# Mutating a minibinder against GsiA

The target is the bacterial glutathione import ATP-binding protein GsiA.

Target sequence: MQPVLKVQSLNKSYTSRQGLLRRRSMQVLRDVSFALAPGQTLAIIGETGSGKSTLAKVLAGADMADSGQILLNGQIVEDAGIRNHDCRTIRLIFQDPTRSLNPGLTIGDMLDDCLQYNTELTEEQRYKKIRITLSRVGLLGEHIDYYPHMFSGGQLQRVALARALILDPKVLVLDEALSSLDPSVRAQTVNLLLELQAATGLAYVLITHHLSLVRHMSDEILVLNRGKVVEYGETERVFNTPKSKTMQKLLSA

Starting binder: MRKTKEERLRANLRWAIYVAKVALADDPDRTFEDLFEAALDYLRVILVNHPEVERRLREALLEEMRR

The predicted pose of the binder on its target:
């Protein structure tokens, strides 16, 4: 089966300045490779500083790799740090995504902005698309005119998902997007994500520290340590027979 | 939709700059570029990566820092 996302030998360094004449290079991603099939979830786990958030940003086009390739549906979208402009196929959801909701705009305006900048849809077509997308995430059409403060925390999470979904991406990157949610909202959000995946074939990259969530949602696990892939395999195998010291440590904690 | 496209863009730029300033409030060595990149990361969640938005953000941030 053709993967929806394939990453080959991805490398990334940051250079920091420690005084006028000193430069320090820190390699954040080191020869990272993996694949993600349509309708599947890949979990990326590791300790703080392992490169997870940098990887999330590079996948979504918010940052650039130094080298390596990213392929979407078999087509190269980033090679040697050069990326084409199609950012709609992979969407990133950050930790606590409701903070990104502008309180001065209705949710309809926020969703319409995504459509206006990225599509040639008419105003009538955008309005219909917005209403359909709200329905997909379990909100009502009348919510289009609501401001963020008119929603519960659970509803705001659904608004944030609607914004990520409105351009019909193939991959969602969930960078600790569920970690700040109370348990009931998290359960509802997980159920919605699984339903969307089953209905549309959407693929997920799940970055979280919650191992029970990883086991529940993911098909494969990629374990990072200091920017390197130290283990990669089917979720149940990685949990039952962990090969890396990093995974063994995470499971014993 | 109730607000014009231009009014919404200006609102988004102001909010992105605000979020960036809050996120970097504890960094006394933050530069113009640090603030620009933080605000841009926020806008990529909303507007997707679009060259006109980047240019508009740079102009808005220059105006904000002039004060």
């Amino acid at each position: 089966m053709q993967p929806v996302l394939k990453v080959q030998s991805l490398n990334k360094s940051y250079t920091s300045r420690q005084g006028l004449l000193r430069r320090r290079s820190m390699q954040v991603l080191r020869d990272v490779s993996f694949a993600l099939a349509p309708g599947q979830t890949l979990a990326i786990i590791g300790e703080t500083g392992s490169g997870k958030s940098t990887l999330a940003k590079v996948l979504a086009g918010a940052d650039m790799a130094d080298s390596g390739q990213i392929l979407l549906n078999g087509q190269i979208v980033e090679d040697a740090g050069i990326r084409n402009h199609d950012c709609r196929t992979i969407r990133l959801i950050f930790q606590d995504p409701t903070r990104s909701l502008n309180p001065g705009l209705t949710i309809g305006d926020m969703l319409d902005d995504c459509l206006q900048y990225n599509t040639e849809l008419t105003e009538e077509q955008r309005y219909k698309k917005i209403r359909i997308t709200l329905s997909r995430v379990g909100l009502l059409g009348e919510h289009i005119d609501y401001y963020p403060h008119m929603f519960s925390g659970g509803q705001l999470q659904r608004v944030a998902l609607a914004r990520a979904l409105i351009l019909d991406p193939k991959v969602l990157v969930l960078d600790e997007a569920l970690s700040s949610l109370d348990p009931s909202v998290r359960a509802q959000t997980v159920n919605l994500l699984l339903e969307l995946q089953a209905a549309t074939g959407l693929a997920y990259v799940l970055i979280t520290h919650h191992l029970s969530l990883v086991r529940h949602m993911s098909d494969e696990i990629l374990v990072l340590n200091r920017g390197k892939v130290v283990e990669y395999g089917e979720t149940e195998r990685v949990f039952n027979t962990p090969k890396s010291k990093t995974m063994q440590k995470l499971l014993s904690a | 939709m109730r607000k014009t496209k231009e009014e919404r863009l200006r609102a988004n730029l102001r909010w992105a700059i605000y979020v960036a300033k809050v996120a970097l409030a504890d960094d006394p060595d933050r530069t113009f570029e640090d603030l620009f990149e933080a605000a841009l990361d926020y806008l990529r969640v909303i507007l997707v990566n679009h060259p006109e938005v980047e240019r508009r953000l740079r102009e808005a941030l220059l105006e904000e820092m002039r004060r």

Every structure and outcome here reflects how a prediction model sees the interface, and none is a laboratory measurement.

## Round 1: tyrosine in place of Leu9

Leu9, in the binder's first helix, only grazes the target's Tyr117. Mutating it to tyrosine is predicted to be neutral. The new ring rests against Tyr117, but binder Ala11 loses its packing with target Leu105, so gain and loss may cancel. The starting design remains the running best.

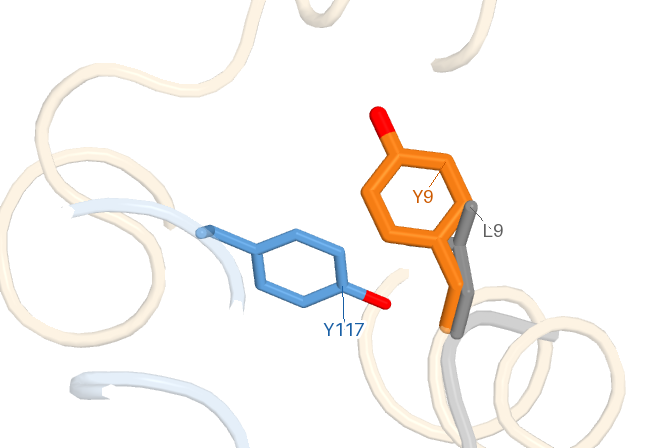
Tyrosine (orange) in place of binder Leu9 (gray), with target Tyr117 (blue). Dashes in these pictures mark polar contacts in a single prediction; a bond that most other predictions lack is treated as absent in the text.

## Round 2: threonine in place of Trp15

Further along that helix, Trp15 lies against the target's loop residues Asn102 and Pro103. The threonine variant is a poorer predicted binder and is set aside. Thr15 and binder Asn12 both gain hydrogen bonds to Asn102, but the short side chain misses Pro103. The new bonds apparently cannot replace a broad ring covering the loop.

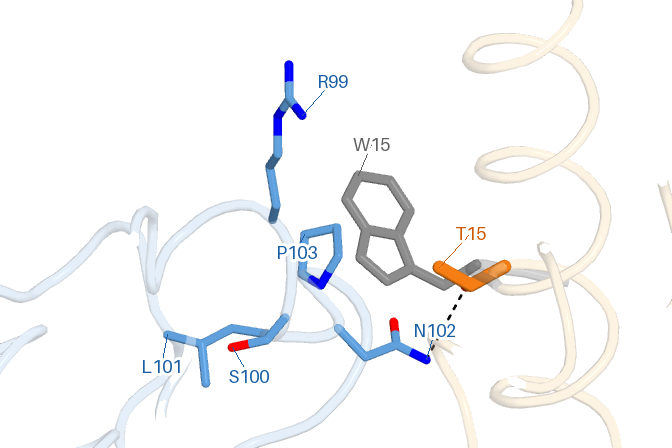
Threonine in place of Trp15, with target Asn102 and Pro103.

## Round 3: valine in place of Ile46

Ile46, in the binder's second helix, leans on target Arg163. With valine, the modelled interface improves, giving a new running best. Val46 touches the same residue, so the contacts do not explain the gain; a side chain one carbon smaller may simply fit more easily.

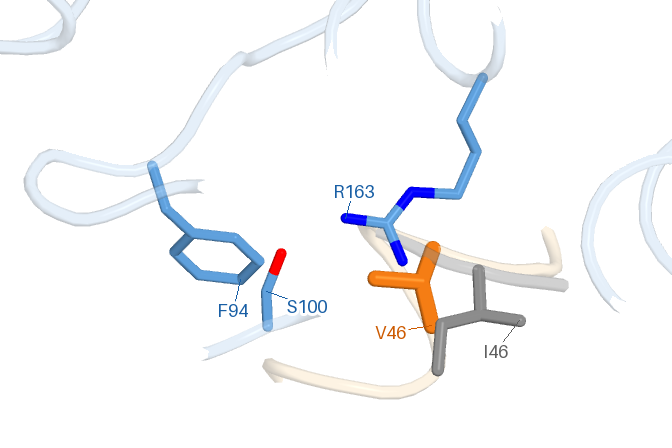
Valine in place of Ile46, with target Phe94, Ser100 and Arg163.

## Round 4: tyrosine in place of Val48

The binder's loop residue Val48 now just brushes target Tyr117 and Asn118. Tyrosine is predicted to be tolerated, without advantage, so valine stays. The ring settles against Asn118 and packing grows elsewhere, perhaps offset by a lost salt bridge between binder Arg2 and target Glu123.

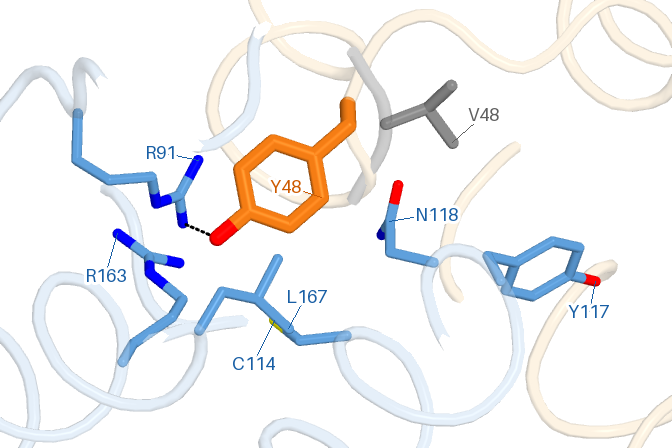
Tyrosine in place of Val48, with target Tyr117 and Asn118.

## Round 5: asparagine in place of Pro51

Pro51, in the binder's third helix, sits against target His85. The asparagine variant is predicted to bind about as well, and the running best stands. Asn51 hardly reaches His85, while binder Val48 picks up target Arg88, Arg91 and Leu167, which may compensate.

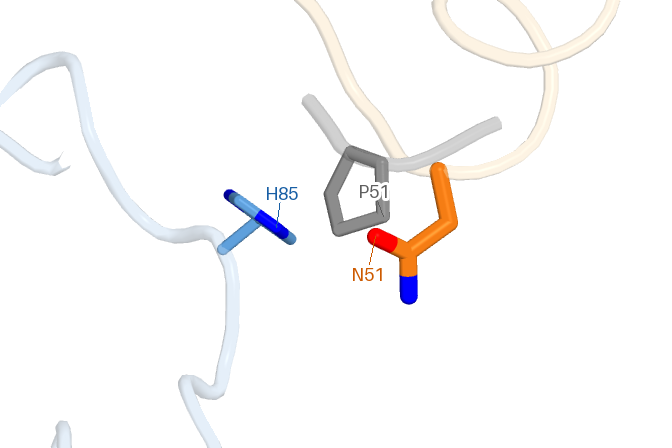
Asparagine in place of Pro51, with target His85.

## Round 6: serine in place of Asp41

Asp41, in the binder's second helix, forms a salt bridge with target Lys57 in the starting design, but in the running best it only skims Lys57 and Ala62. Serine is predicted to be beneficial and is carried forward. It fits against Ala62, and binder Leu47 regains contact with target Asp113. A charge without a close partner is costly to strip of water, which may favor a small neutral residue here.

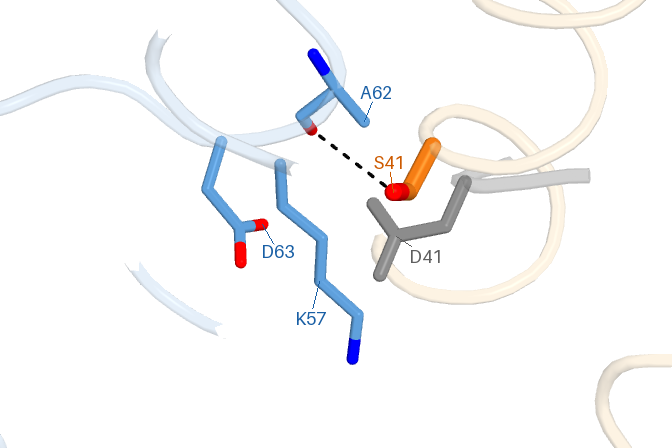
Serine in place of Asp41, with target Lys57, Ala62 and Asp63.

## Round 7: tyrosine in place of Arg44

Binder Arg44 lies against target Ala62 and hydrogen-bonds to its backbone. With tyrosine, the modelled interface deteriorates sharply, so arginine stays. Tyr44 finds no lasting partner, and binder Tyr42 loses its hydrogen bond to target Ser100. A rigid ring probably cannot reach the target's backbone as the long, flexible arginine does.

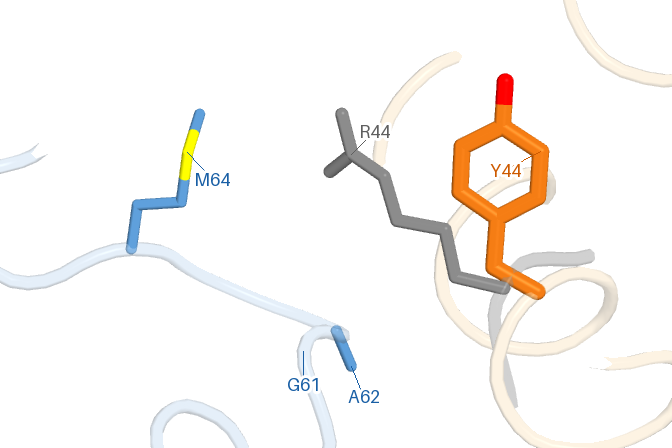
Tyrosine in place of Arg44, with target Gly61, Ala62 and Met64.

## Round 8: tyrosine in place of Trp15, proline in place of Arg30

In the running best, binder Trp15 covers target Asn102 and Pro103 and hydrogen-bonds to the backbone of Arg99. Arg30, in a binder loop, has no consistent contact with the target. The double mutant is a better predicted binder and becomes the running best.

Tyr15 keeps tryptophan's contacts, Pro30 stays off the interface, and binder Lys5 gains packing with target Tyr117. The smaller ring may fit better, or proline may stiffen the loop, but neither mutation can be credited alone.

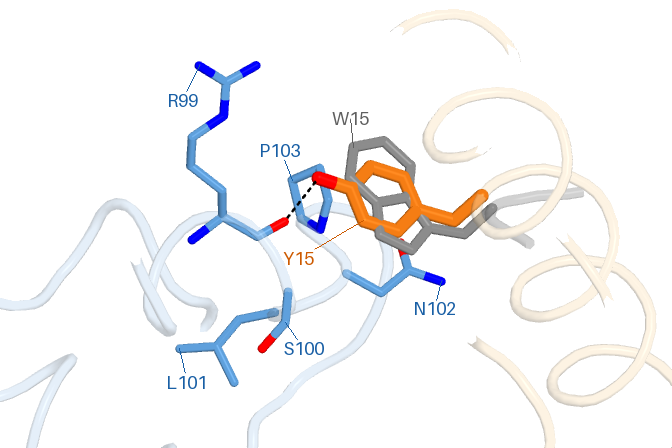
Tyrosine in place of Trp15, with target Arg99, Asn102 and Pro103.

## Round 9: tryptophan in place of Val45, histidine in place of Val46

Binder Val45 nestles against target Leu92 and Phe94, its backbone hydrogen-bonding to Arg91, while binder Val46 meets target Arg163. The pair is predicted to be highly damaging and is dropped.

Trp45 trades Leu92 for target Ala62, and His46 adds a hydrogen bond to Arg163. However, binder Tyr42 leaves Phe94, and binder Leu47 and Val48 leave target Tyr117. Extra bulk at either position plausibly pries these neighbors away.

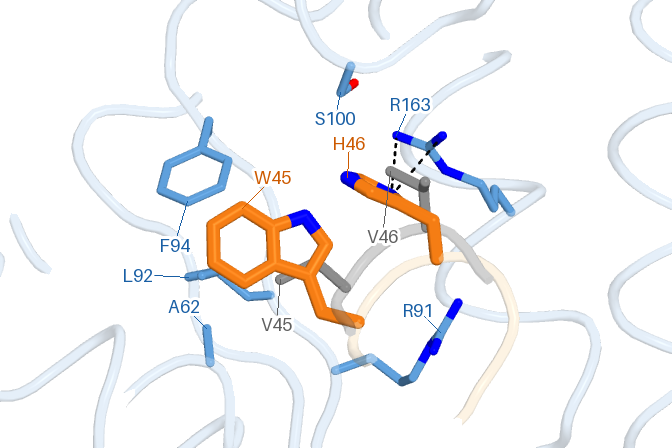
Tryptophan in place of Val45 and histidine in place of Val46, with target Phe94 and Arg163.

## Round 10: threonine in place of Lys3, lysine in place of Arg8

Binder Lys3 and Arg8 both touch target Leu105. Arg8 also forms salt bridges with the target's Asp109, Asp112 and Asp113 and a hydrogen bond with Gln116. This variant is predicted to bind worse and is not kept.

Thr3 hydrogen-bonds to Asp109, but Lys8 lacks the salt bridge to it, and neither reaches Leu105. Arginine's broad charged group may span the acidic patch better, though either mutation could be responsible.

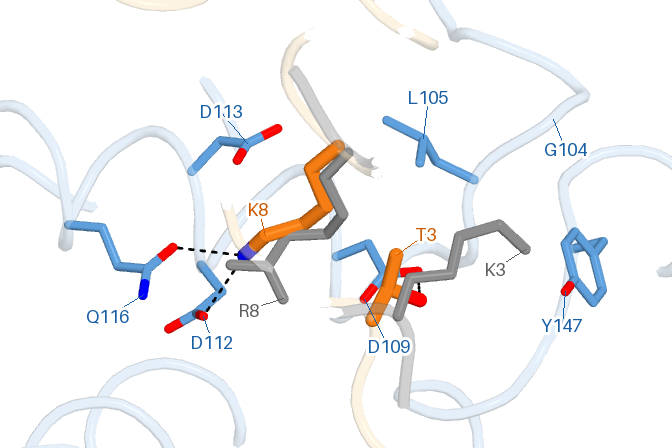
Threonine in place of Lys3 and lysine in place of Arg8, with target Leu105, Asp109, Asp112 and Asp113.

## Round 11: leucine in place of Tyr15

Binder Tyr15 engages target Asn102, Pro103 and the Arg99 backbone. Leucine makes a far poorer predicted binder, so tyrosine stays. Leu15 retains only Asn102, and binder Tyr42 slips off target Phe94. Together with round 2, this suggests that the site favors a ring that both reaches Pro103 and can donate a hydrogen bond.

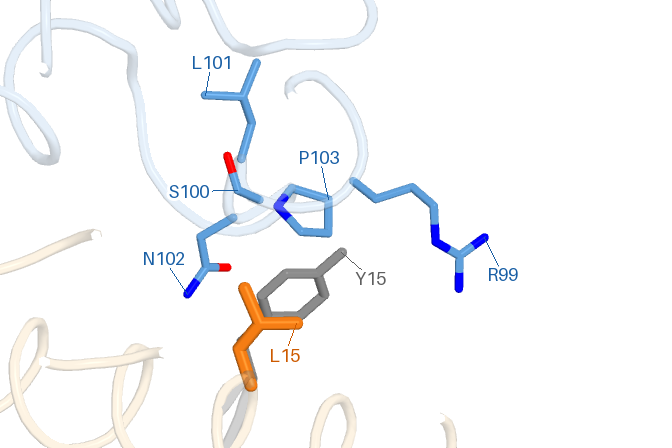
Leucine in place of Tyr15, with target Arg99, Asn102 and Pro103.

## Round 12: valine in place of Asn12

Asn12, in the binder's first helix, hydrogen-bonds to target Asp113. Valine is predicted to be deleterious and is discarded. It makes only glancing contact with target Asn102, Leu105 and Asp113. The likely cost is the hydrogen bond, which a hydrocarbon side chain cannot supply.

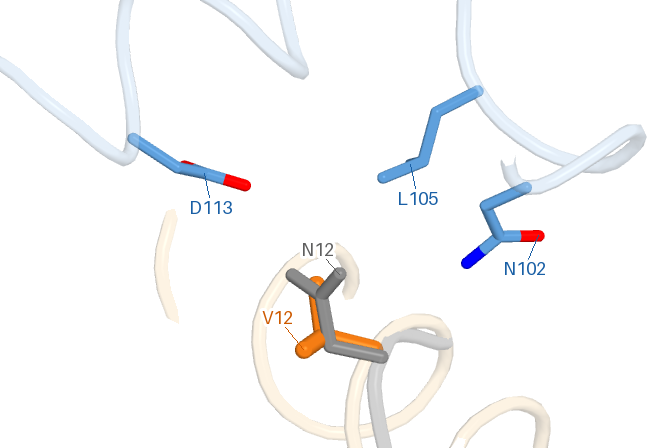
Valine in place of Asn12, with target Asn102, Leu105 and Asp113.

## Round 13: threonine in place of Tyr42

Binder Tyr42 presses against target Phe94 and Ser100 and hydrogen-bonds to the Ser100 backbone. With threonine, the design is predicted to bind much worse, leaving the running best unchanged. Thr42 makes no stable contact, and binder Lys5 and Val48 lose target Tyr117. Threonine also has a hydroxyl, but evidently lacks the reach to use it here.

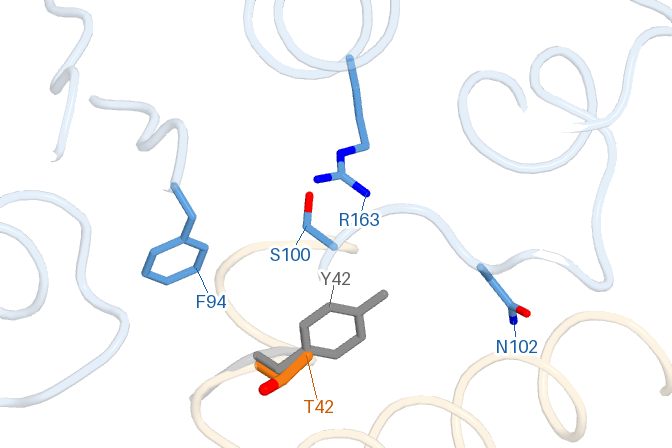
Threonine in place of Tyr42, with target Phe94 and Ser100.

## Round 14: glutamate in place of Arg44, glutamine in place of Val46

Binder Arg44 holds the backbone of target Ala62, and binder Val46 abuts target Arg163. The modelled interface deteriorates greatly, and neither mutation is kept. Gln46 hydrogen-bonds to Arg163, but Glu44 loses Ala62 and scarcely meets the target. Glutamate cannot donate a hydrogen bond to a backbone carbonyl, and round 7 also points toward position 44, although the larger Gln46 may contribute.

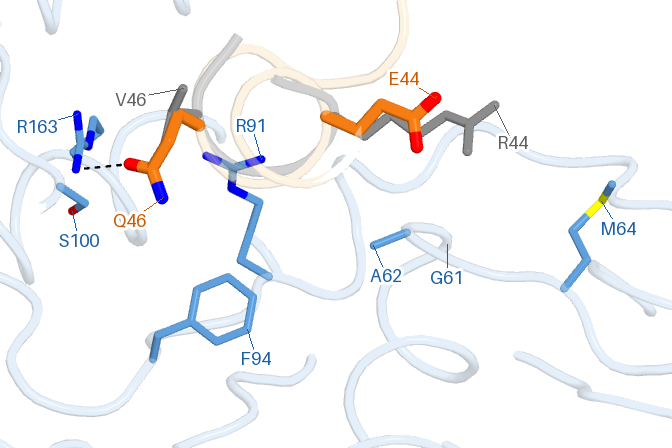
Glutamate in place of Arg44 and glutamine in place of Val46, with target Ala62, Arg91 and Arg163.

## Round 15: alanine in place of Tyr42, glutamine in place of Asn49

Binder Tyr42 contacts target Phe94 and Ser100, while the backbone of binder Asn49 hydrogen-bonds to target His85. The combination is predicted to be strongly deleterious and is set aside. Ala42 has no steady partner, and Gln49 shifts to target Arg88 and Asn118. Given round 13, losing the ring could suffice to explain this; glutamine's own effect is unknown.

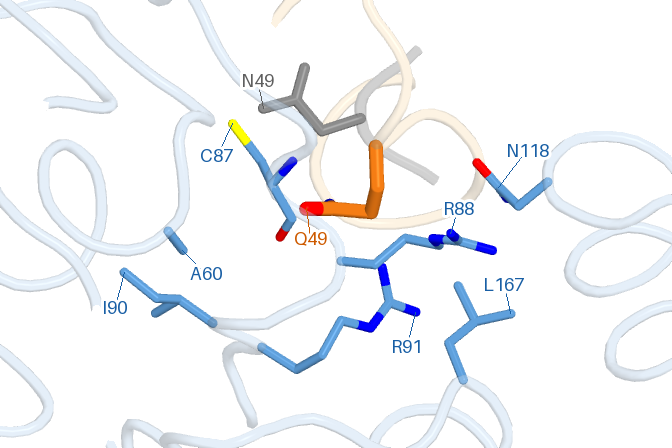
Glutamine in place of Asn49, with the old binder overlaid on the new pose, beside target Arg88 and Asn118.

## Round 16: arginine in place of Lys5

Lys5, early in the binder's first helix, lies along target Tyr117. Arginine is predicted to be neutral, so lysine remains. Arg5 preserves that packing and adds a hydrogen bond to target Gln116, which may be worth little more than the bonds to water it replaces.

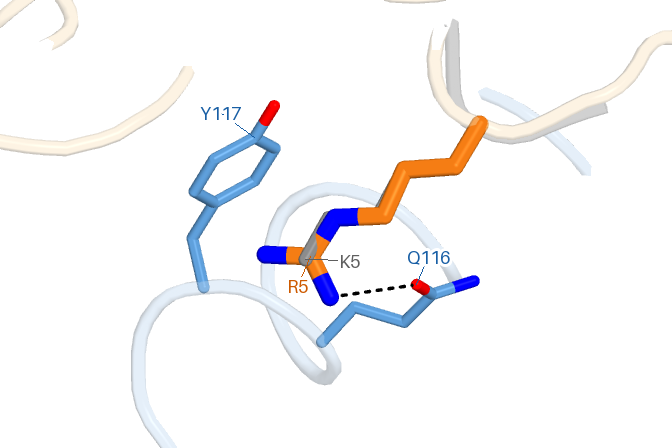
Arginine in place of Lys5, with target Gln116 and Tyr117.

## Round 17: valine in place of Tyr15, leucine in place of Val45

Binder Tyr15 meets target Arg99, Asn102 and Pro103, and binder Val45 meets target Arg91, Leu92 and Phe94. The result is a much poorer predicted binder and is not carried forward. Val15 keeps only Asn102, while Leu45 retains its packing but loses the backbone hydrogen bond to Arg91. Rounds 2 and 11 make the missing ring a likely cause, so leucine cannot be judged separately.

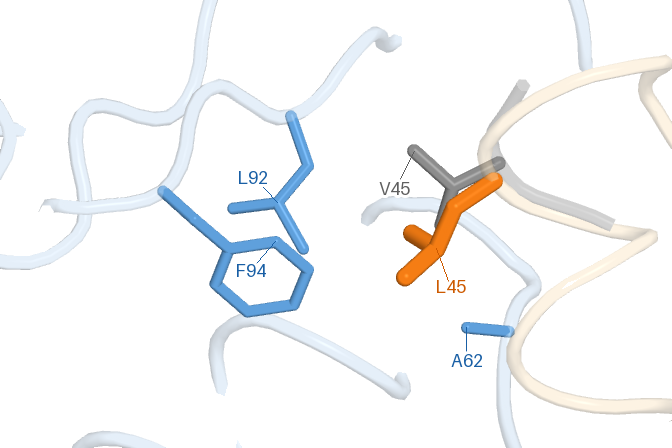
Leucine in place of Val45, with target Ala62, Leu92 and Phe94.

## The overall best design

The best variant is that of round 8, with tyrosine in place of Trp15, proline in place of Arg30, serine in place of Asp41 and valine in place of Ile46. It is predicted to bind far better than the start, with a confidently modelled interface.

Final binder: MRKTKEERLRANLRYAIYVAKVALADDPDPTFEDLFEAALSYLRVVLVNHPEVERRLREALLEEMRR

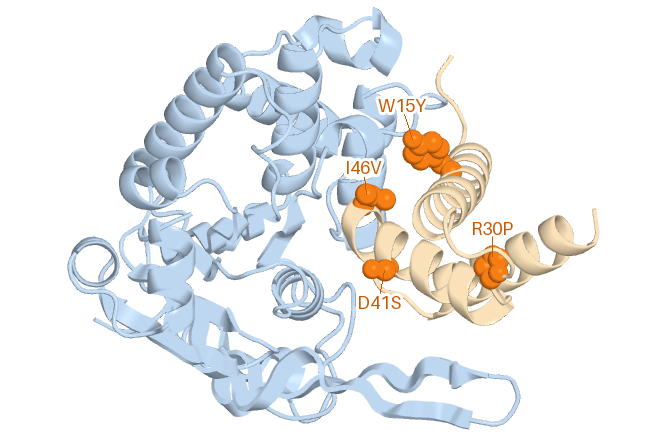
The final complex, with the target pale blue, the binder pale orange and the mutated side chains as orange spheres.

## What this target wants from a binder

On the binder's first helix, the predictions favor a hydrogen-bonding aromatic ring at position 15, covering target Asn102 and Pro103. They also favor arginine at 8 and asparagine at 12, facing the target's acidic patch around Asp113.

On the second helix, they favor tyrosine at 42 against target Phe94 and Ser100, arginine at 44 for the target's Ala62 backbone, and small, neutral serine at 41. Compact valines suit 45 and 46, although position 45 is varied only in double mutants. Positions 5, 9, 48 and 51 each tolerate the one alternative tried.

The predictions disfavor removing the rings at 15 or 42, replacing Arg44, making position 12 nonpolar, and enlarging 45 and 46 together. In these models, an extra hydrogen bond elsewhere does not make up for losing one of these anchors.